The target is an alkylhydroperoxidase from Actinomycetes, or possibly one domain of it.

Target sequence: MAHVNLGKQHPAAYKSVLALNKEVEEAVARAGLDAKLAELVKVRTSQLNGCAFCLRMHTRDALDKGETTDRLAVLAAWWESQYFTEQERAALALAEDVTHPMEPGGHEWDNGSLSDEQVSAITWLTIVMNAWNRIAVRSHYPVAP

Starting binder sequence: RDEDLEAFRQSPEYDRLWDEFIDPFLDNYAGPFDLSGDEFFDEADERYDEFEVAVEEYLRSRR

A model of the two together, with the target as the first chain:
Amino acid sequence: MAHVNLGKQHPAAYKSVLALNKEVEEAVARAGLDAKLAELVKVRTSQLNGCAFCLRMHTRDALDKGETTDRLAVLAAWWESQYFTEQERAALALAEDVTHPMEPGGHEWDNGSLSDEQVSAITWLTIVMNAWNRIAVRSHYPVAP
Amino acid sequence: RDEDLEAFRQSPEYDRLWDEFIDPFLDNYAGPFDLSGDEFFDEADERYDEFEVAVEEYLRSRR
Repeated sequence: MAHVNLGKQHPAAYKSVLALNKEVEEAVARAGLDAKLAELVKVRTSQLNGCAFCLRMHTRDALDKGETTDRLAVLAAWWESQYFTEQERAALALAEDVTHPMEPGGHEWDNGSLSDEQVSAITWLTIVMNAWNRIAVRSHYPVAP
Repeated sequence: RDEDLEAFRQSPEYDRLWDEFIDPFLDNYAGPFDLSGDEFFDEADERYDEFEVAVEEYLRSRR
């Protein structure tokens, strides 16, 4: 499968993910989640999946929404830092659990700081981000200077 | 007609339509850009709609 673009081969499937993405973004907004927190979930999920295209895009989105380079620099080791709120820590642990549900030794996500609606929205956001990450990586999207 | 569409997806003409409607959009995001992720997804939605219309028009015109 060296040179397949998934959206080229199955445009209807790609458009279905676009539609899902729109619904999920609306659910995140309705849940009242901080915009920086949502971008942290997108960046962290993209780190876990090794998606350079999504990393560059969502890192820029985060900065545009008031994120700092310090917080982004330590995001890959967020559990070792005091930069993240209890809600952010819960969301990041949840994103890791959704992305790698069978990985032993994961960080506990349920710290009481998220409502059921927020848990569901973050979970859906992570699901759709995993889809985008895989589409970009498996389709070999270029990431050039 | 499903088999006709699937065969068409493997043709040089399908590649030309992709190169016309989608590749330029993707090329704009290959290097650094100032556009947000929301702008990317909105543009992708529009470009894929246009691409699908072009595919349908091409196939219709060849009948």

However plausible, the structures and binding effects described here are computed, not measured.

In a word, the prediction for the binder mutations W18Y+Y48M is worse, and by a wide margin. Tyr18 preserves the tryptophan's packing on target Asn5, Gly7 and Lys8 and adds a hydrogen bond to Asn5, but Met48 loses the tyrosine's contact with target Gly7. Both sites may prefer their original rings. Only an improved mutant replaces the parent sequence, so the starting design stays.

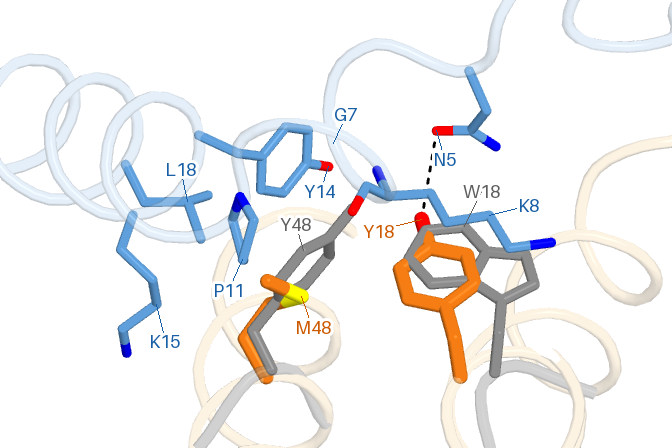
W18Y and Y48M near target Asn5, Lys8 and Tyr14, with old side chains gray, new ones orange and target residues blue. Only one of the repeated predictions is pictured each time, with dashes for its possible hydrogen bonds; the discussion ignores those that don't recur across predictions.

If W18Y+Y29A is engineered into the binder, the target is predicted to find it a much looser partner. Tyr18 again bonds to target Asn5 but no longer covers Gly7. Ala29 hardly reaches target Phe53, and the adjoining binder loop loses contacts with target Arg56 and Pro145, suggesting that the ring at 29 helps seat it.

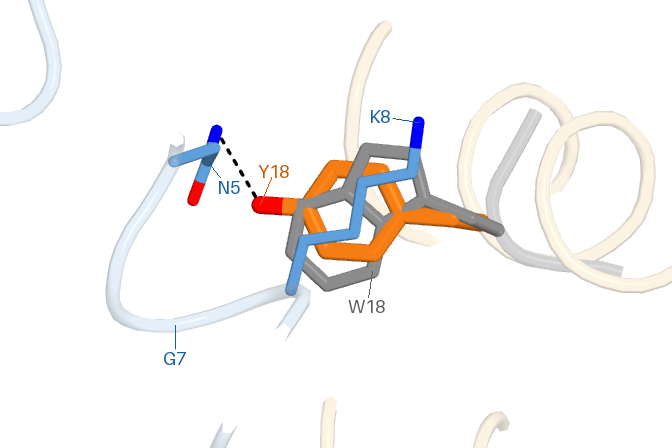
W18Y beside target Asn5, Gly7 and Lys8.

Y29A+F40H+A44I is predicted to be strongly unfavorable for binding. Binder Tyr29 and Phe40 both lie against target Phe53, whereas neither replacement does, although His40 retains target Met57. Ile44 adds contact with target Tyr14, apparently too little to offset uncovering a hydrophobic patch.

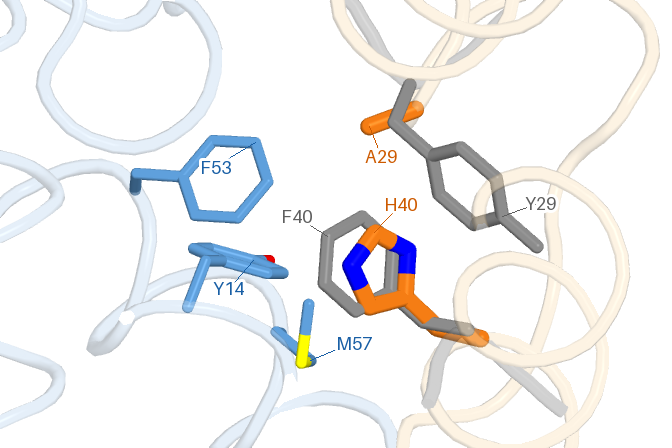
F40H and Y29A with target Tyr14, Phe53 and Met57.

Consider Y29H+Y48M+E52M. Relative to the parent sequence, predicted affinity is greatly lowered. His29 leaves target Phe53 for Pro142, Met48 again misses target Gly7, and the uncharged Met52 cannot maintain the salt bridge to target Lys15. Any of these losses could contribute.

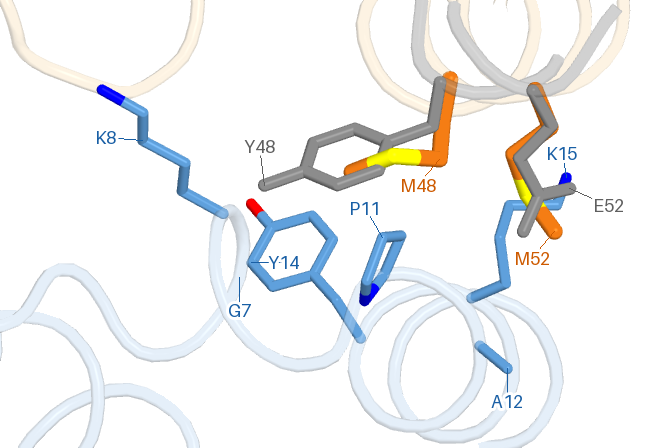
Y48M and E52M near target Pro11, Tyr14 and Lys15.

The R9L+A44E mutant, modelled with the target, seems a far weaker binder. Position 9 only grazes the target with either side chain. Glu44 gains a hydrogen bond to target Tyr14, so the contacts offer no clear explanation, although placing a carboxylate against target Leu18 may be costly.

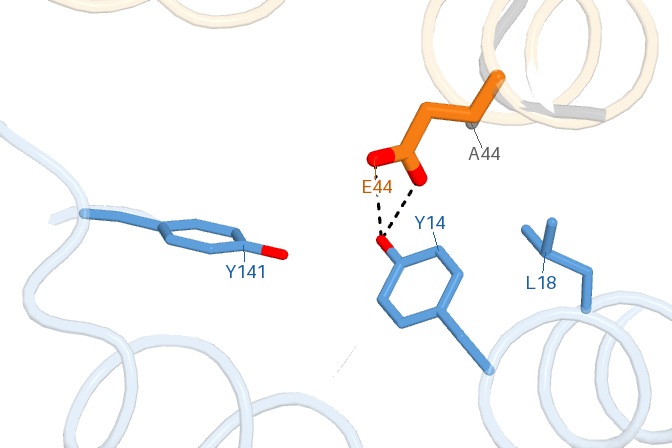
A44E with target Tyr14, Leu18 and Tyr141.

D15S+A44L+D49S makes predicted binding much weaker. Ser15 reduces the salt bridge with target Lys8 to a hydrogen bond, and Ser49 gives up the one with target Lys15. Leu44 reaches target Tyr14, but binder residues 29 to 31 lose backbone hydrogen bonds, perhaps because the extra bulk shifts the binder.

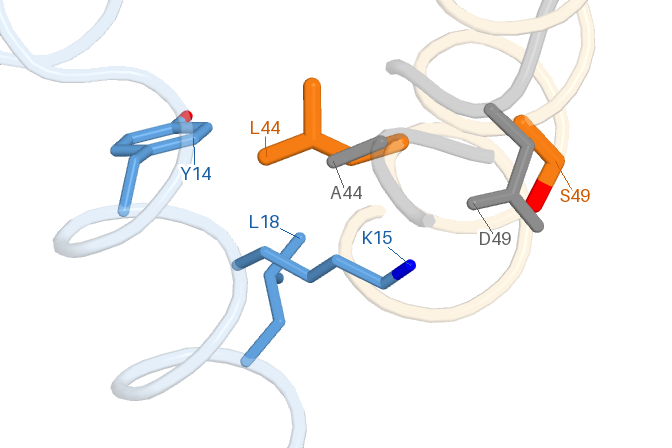
A44L and D49S near target Tyr14, Lys15 and Leu18.

For A44V+Y48R, the short version of the prediction is much worse. Val44 makes only glancing contact with target Leu18, where alanine nestles in the parent sequence. Arg48 bonds to the backbone of target Gly7 but abandons Pro11 and Lys15. A positive charge probably suits this lysine-flanked surface poorly.

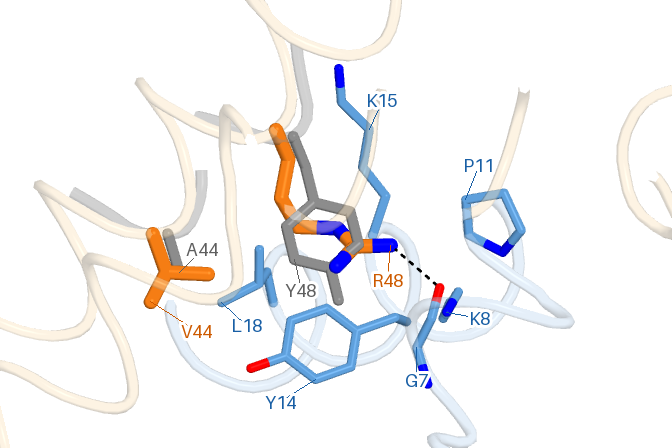
A44V and Y48R near target Gly7, Tyr14 and Leu18.

With A30I+G31F+E52K built in, the target is expected to find the binder a far looser partner. Ile30 and Phe31 touch target Phe53 and Pro142, respectively, but forfeit backbone hydrogen bonds to target Arg56 and Ala144. This turn may have little room for large side chains. Lys52 also replaces attraction to target Lys15 with a like charge.

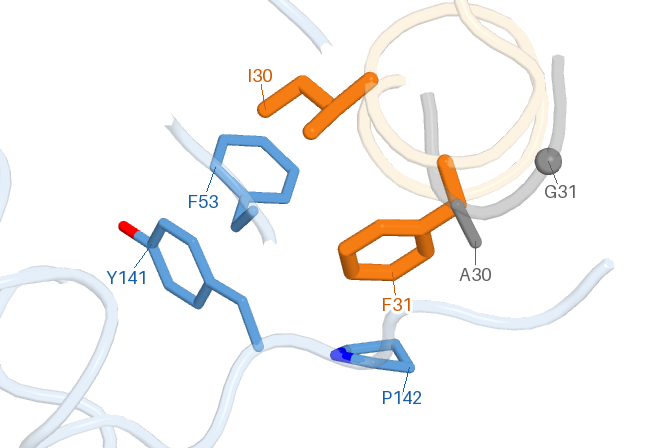
A30I and G31F near target Phe53 and Pro142, with the old binder superimposed on the new pose.

A30G+F33Y+Y48F is unfavorable for predicted binding. Gly30 loses the alanine's hold on target Arg56, Pro142 and Ala144, while Tyr33 rests on target Arg60 instead of Met57. Phe48 lacks only a hydroxyl yet loses target Gly7, hinting that the whole tyrosine is useful.

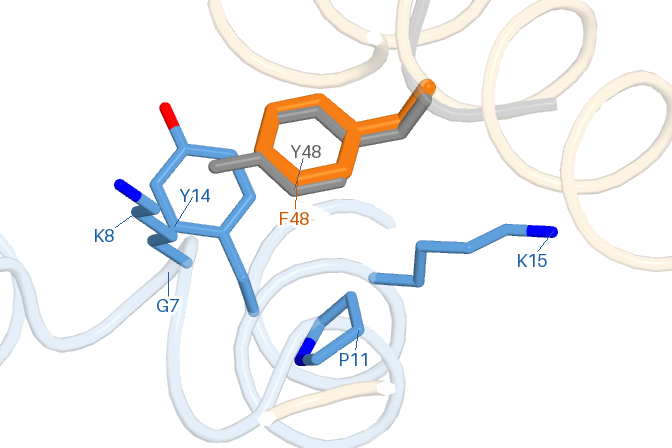
Y48F near target Gly7, Pro11, Tyr14 and Lys15.

With Y14M+E52K, the computed affinity falls far below that of the parent sequence. Met14 still lies against target Lys8 but has no hydroxyl to bond with its backbone. Lys52 again disengages from target Lys15, so two polar interactions disappear together.

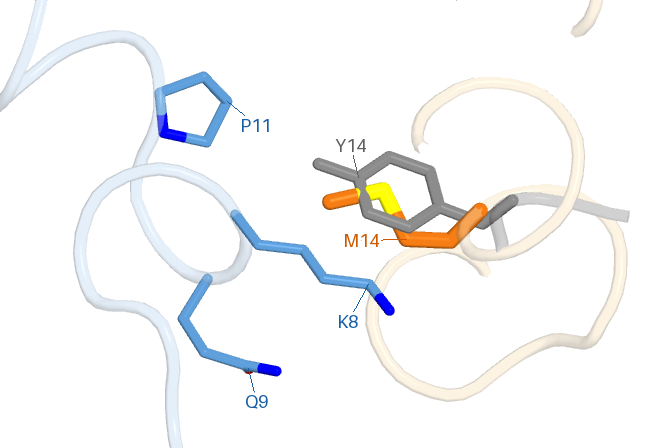
Y14M beside target Lys8, Gln9 and Pro11.

Modelled in complex, P32H+D45A seems no different as a binder. His32 lets go of target Pro145, and position 45 is peripheral before and after. New packing by binder Tyr29 on target Met57, and by binder Phe33 on target Arg56 and Arg60, may offset the loss of two backbone hydrogen bonds. These mutations are not kept.

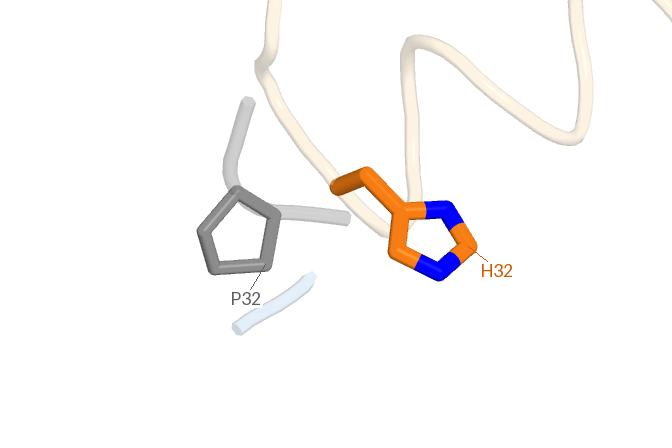
P32H, with the old binder superimposed on the new pose.

W18D+P32W makes predicted binding far weaker. No reliable bound arrangement emerges, so the new contacts are unknown. Aspartate is unlikely to replace the broad ring that covers target Asn5, Gly7 and Lys8, and tryptophan may also disturb the binder loop.

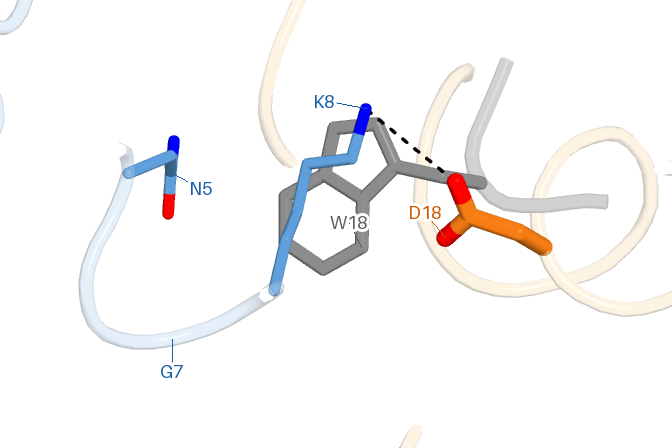
W18D with target Asn5, Gly7 and Lys8.

Summed up in a word, L26Y+F33Q+F41S is neutral in the model. Ser41 largely vacates the phenylalanine's site on target Leu18, Asn21 and Trp132, and Gln33 makes no lasting contact. Tyr26, replacing a marginal leucine, bonds to target Tyr14 and packs against Tyr141, which may compensate. The parent sequence is unchanged.

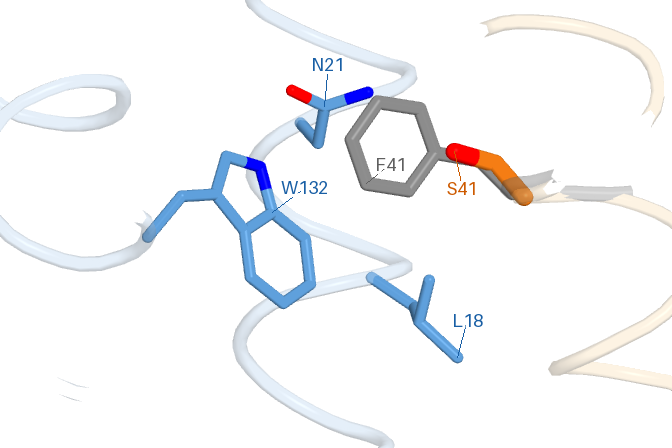
F41S with target Leu18, Asn21 and Trp132.

If D23M+F33S is introduced, the target is predicted to find the binder a tighter partner. Position 23 makes no steady contact in either form, and Ser33 merely brushes target Arg60, giving up the phenylalanine's packing on Met57. The contacts do not explain the gain, and neither mutation can be credited alone. This mutant becomes the parent sequence.

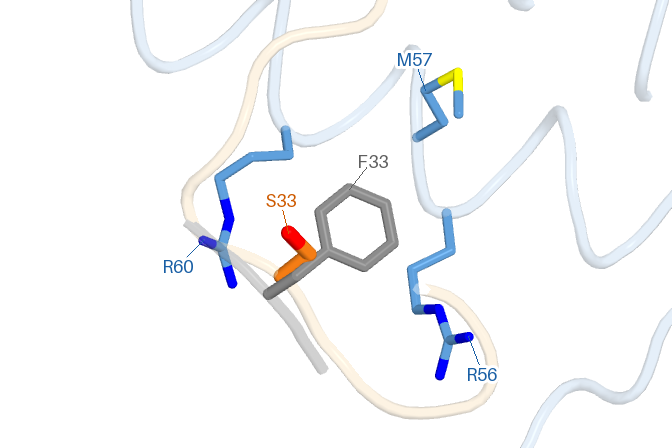
F33S near target Arg56, Met57 and Arg60.

Y14W+D15E+G31W is predicted to be highly unfavorable for binding. Glu15 conserves the salt bridge to target Lys8, but Trp14 leaves that residue for target Pro11. Trp31 finds no stable partner, and the turn loses its bonds to target Arg56 and Ala144, again suggesting that it needs glycine's compactness or flexibility.

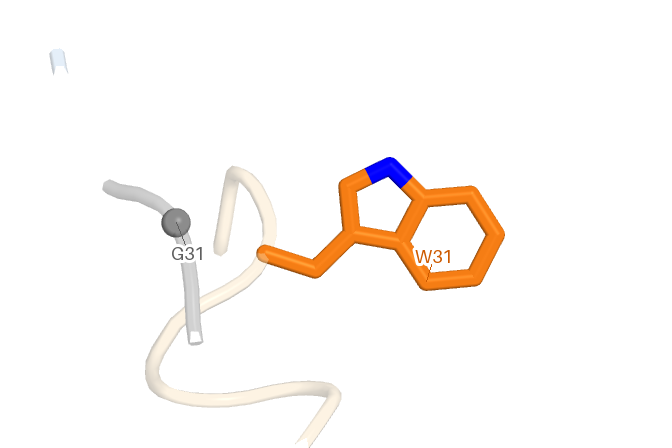
G31W, with the old binder superimposed on the new pose.

Consider D15E+P32I. Compared with the parent sequence, modelled affinity is lowered. Glu15 still pairs with target Lys8, and Ile32 keeps target Pro145 while adding Arg60. No lost contact accounts for the decline, though a longer acid or a less rigid loop could be responsible.

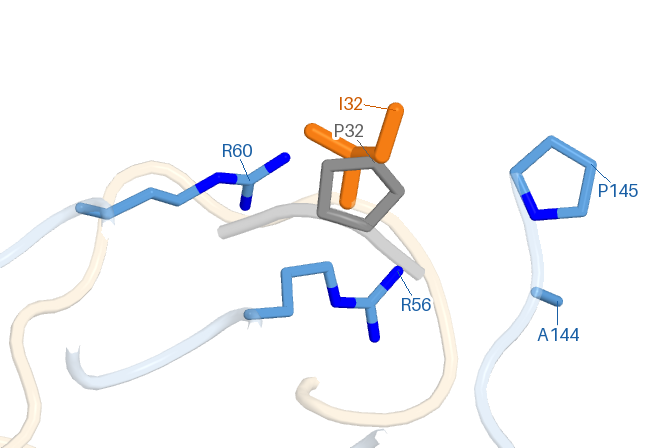
P32I near target Arg60 and Pro145.

The modelled F40Q+D49N mutant appears to be a much weaker binder. Polar Gln40 scarcely meets target Phe53 and Met57, both of which the phenylalanine covers. Asn49 keeps a hydrogen bond to target Lys15 but loses the charge pairing. Hydrophobic and electrostatic losses probably combine here.

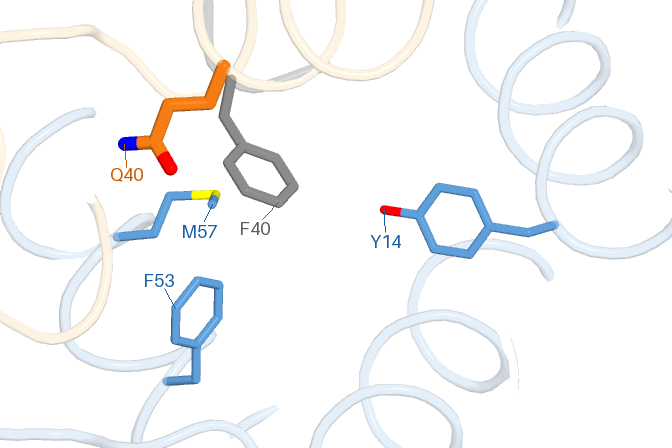
F40Q with target Tyr14, Phe53 and Met57.

D15N+Y29W+G37A makes predicted binding stronger. Trp29 spans target Phe53 and Met57, although its backbone bond to Arg56 is lost. Ala37 adds a methyl against target Met57 while preserving the backbone bond to Asp61, and Asn15 holds target Lys8 by a hydrogen bond instead of a salt bridge. Fuller burial of Met57 is a plausible cause, and all three mutations enter the parent sequence.

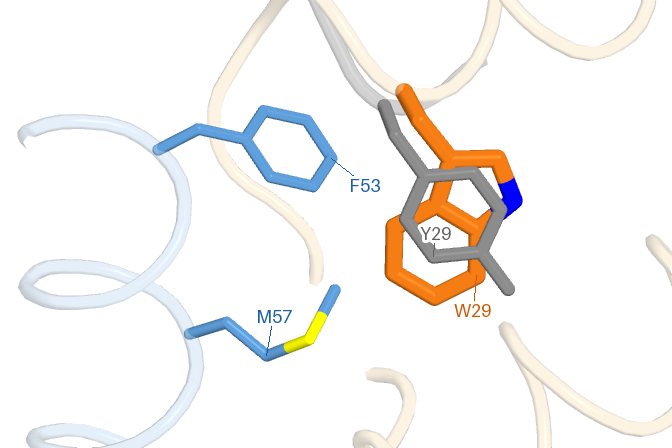
Y29W with target Phe53 and Met57.

In brief, the prediction for A30G+A37G is far worse. Each mutation removes a methyl group, and packing on target Pro142 and Met57 diminishes. Gly30 forms backbone bonds to target Arg56 and Arg60 but loses Ala144, and binder Gly31 and Pro32 lose their contacts. The alanines probably supply both close packing and helical stability, and both are retained.

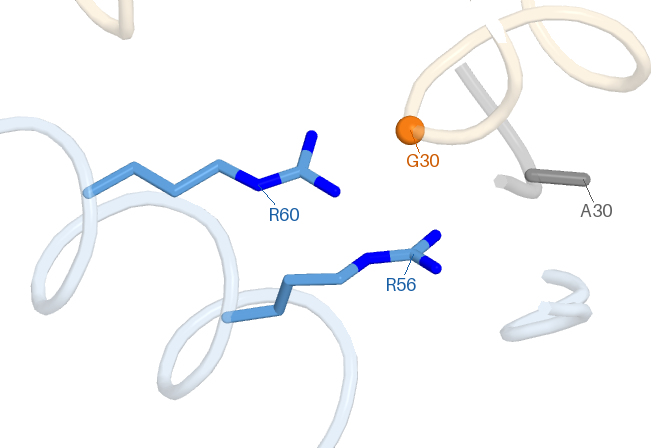
A30G near target Arg56 and Arg60, with the old binder superimposed on the new pose.

The best design carries D15N+D23M+Y29W+F33S+G37A. It is predicted to bind better than the starting design, and its interface is modelled with confidence.

Final binder sequence: RDEDLEAFRQSPEYNRLWDEFIMPFLDNWAGPSDLSADEFFDEADERYDEFEVAVEEYLRSRR

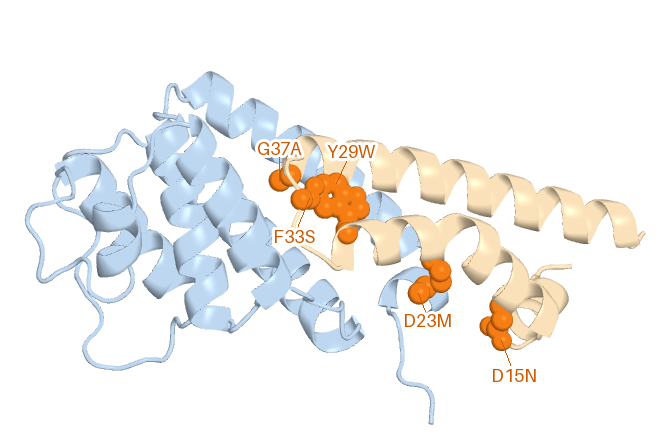
The final complex, with the target pale blue, the binder pale orange and the side chains that differ from the start shown as orange spheres.

The predictions favor a binder that covers two regions of this target with aromatic side chains, though no mutation is tested alone. In one, binder Trp29 and Phe40, assisted by Ala37, bury target Phe53 and Met57. In the other, binder Tyr14, Trp18 and Tyr48 cover the stretch from target Asn5 to Lys15. Target Lys15 appears best served by acids at binder positions 49 and 52, whereas target Lys8 accepts a neutral hydrogen bond from position 15.

The models also favor small residues where the chains approach closely: binder Ala30 and Gly31 beside target Arg56 and the C-terminal loop, and binder Ala44 against target Leu18. Binder position 33 needs no ring, and Phe41 can be given up in at least one combination. The changes to avoid are added bulk at 30, 31 or 44, glycine at 30, smaller or more polar replacements for the rings at 18, 29, 40 and 48, and positive charge near target Lys15.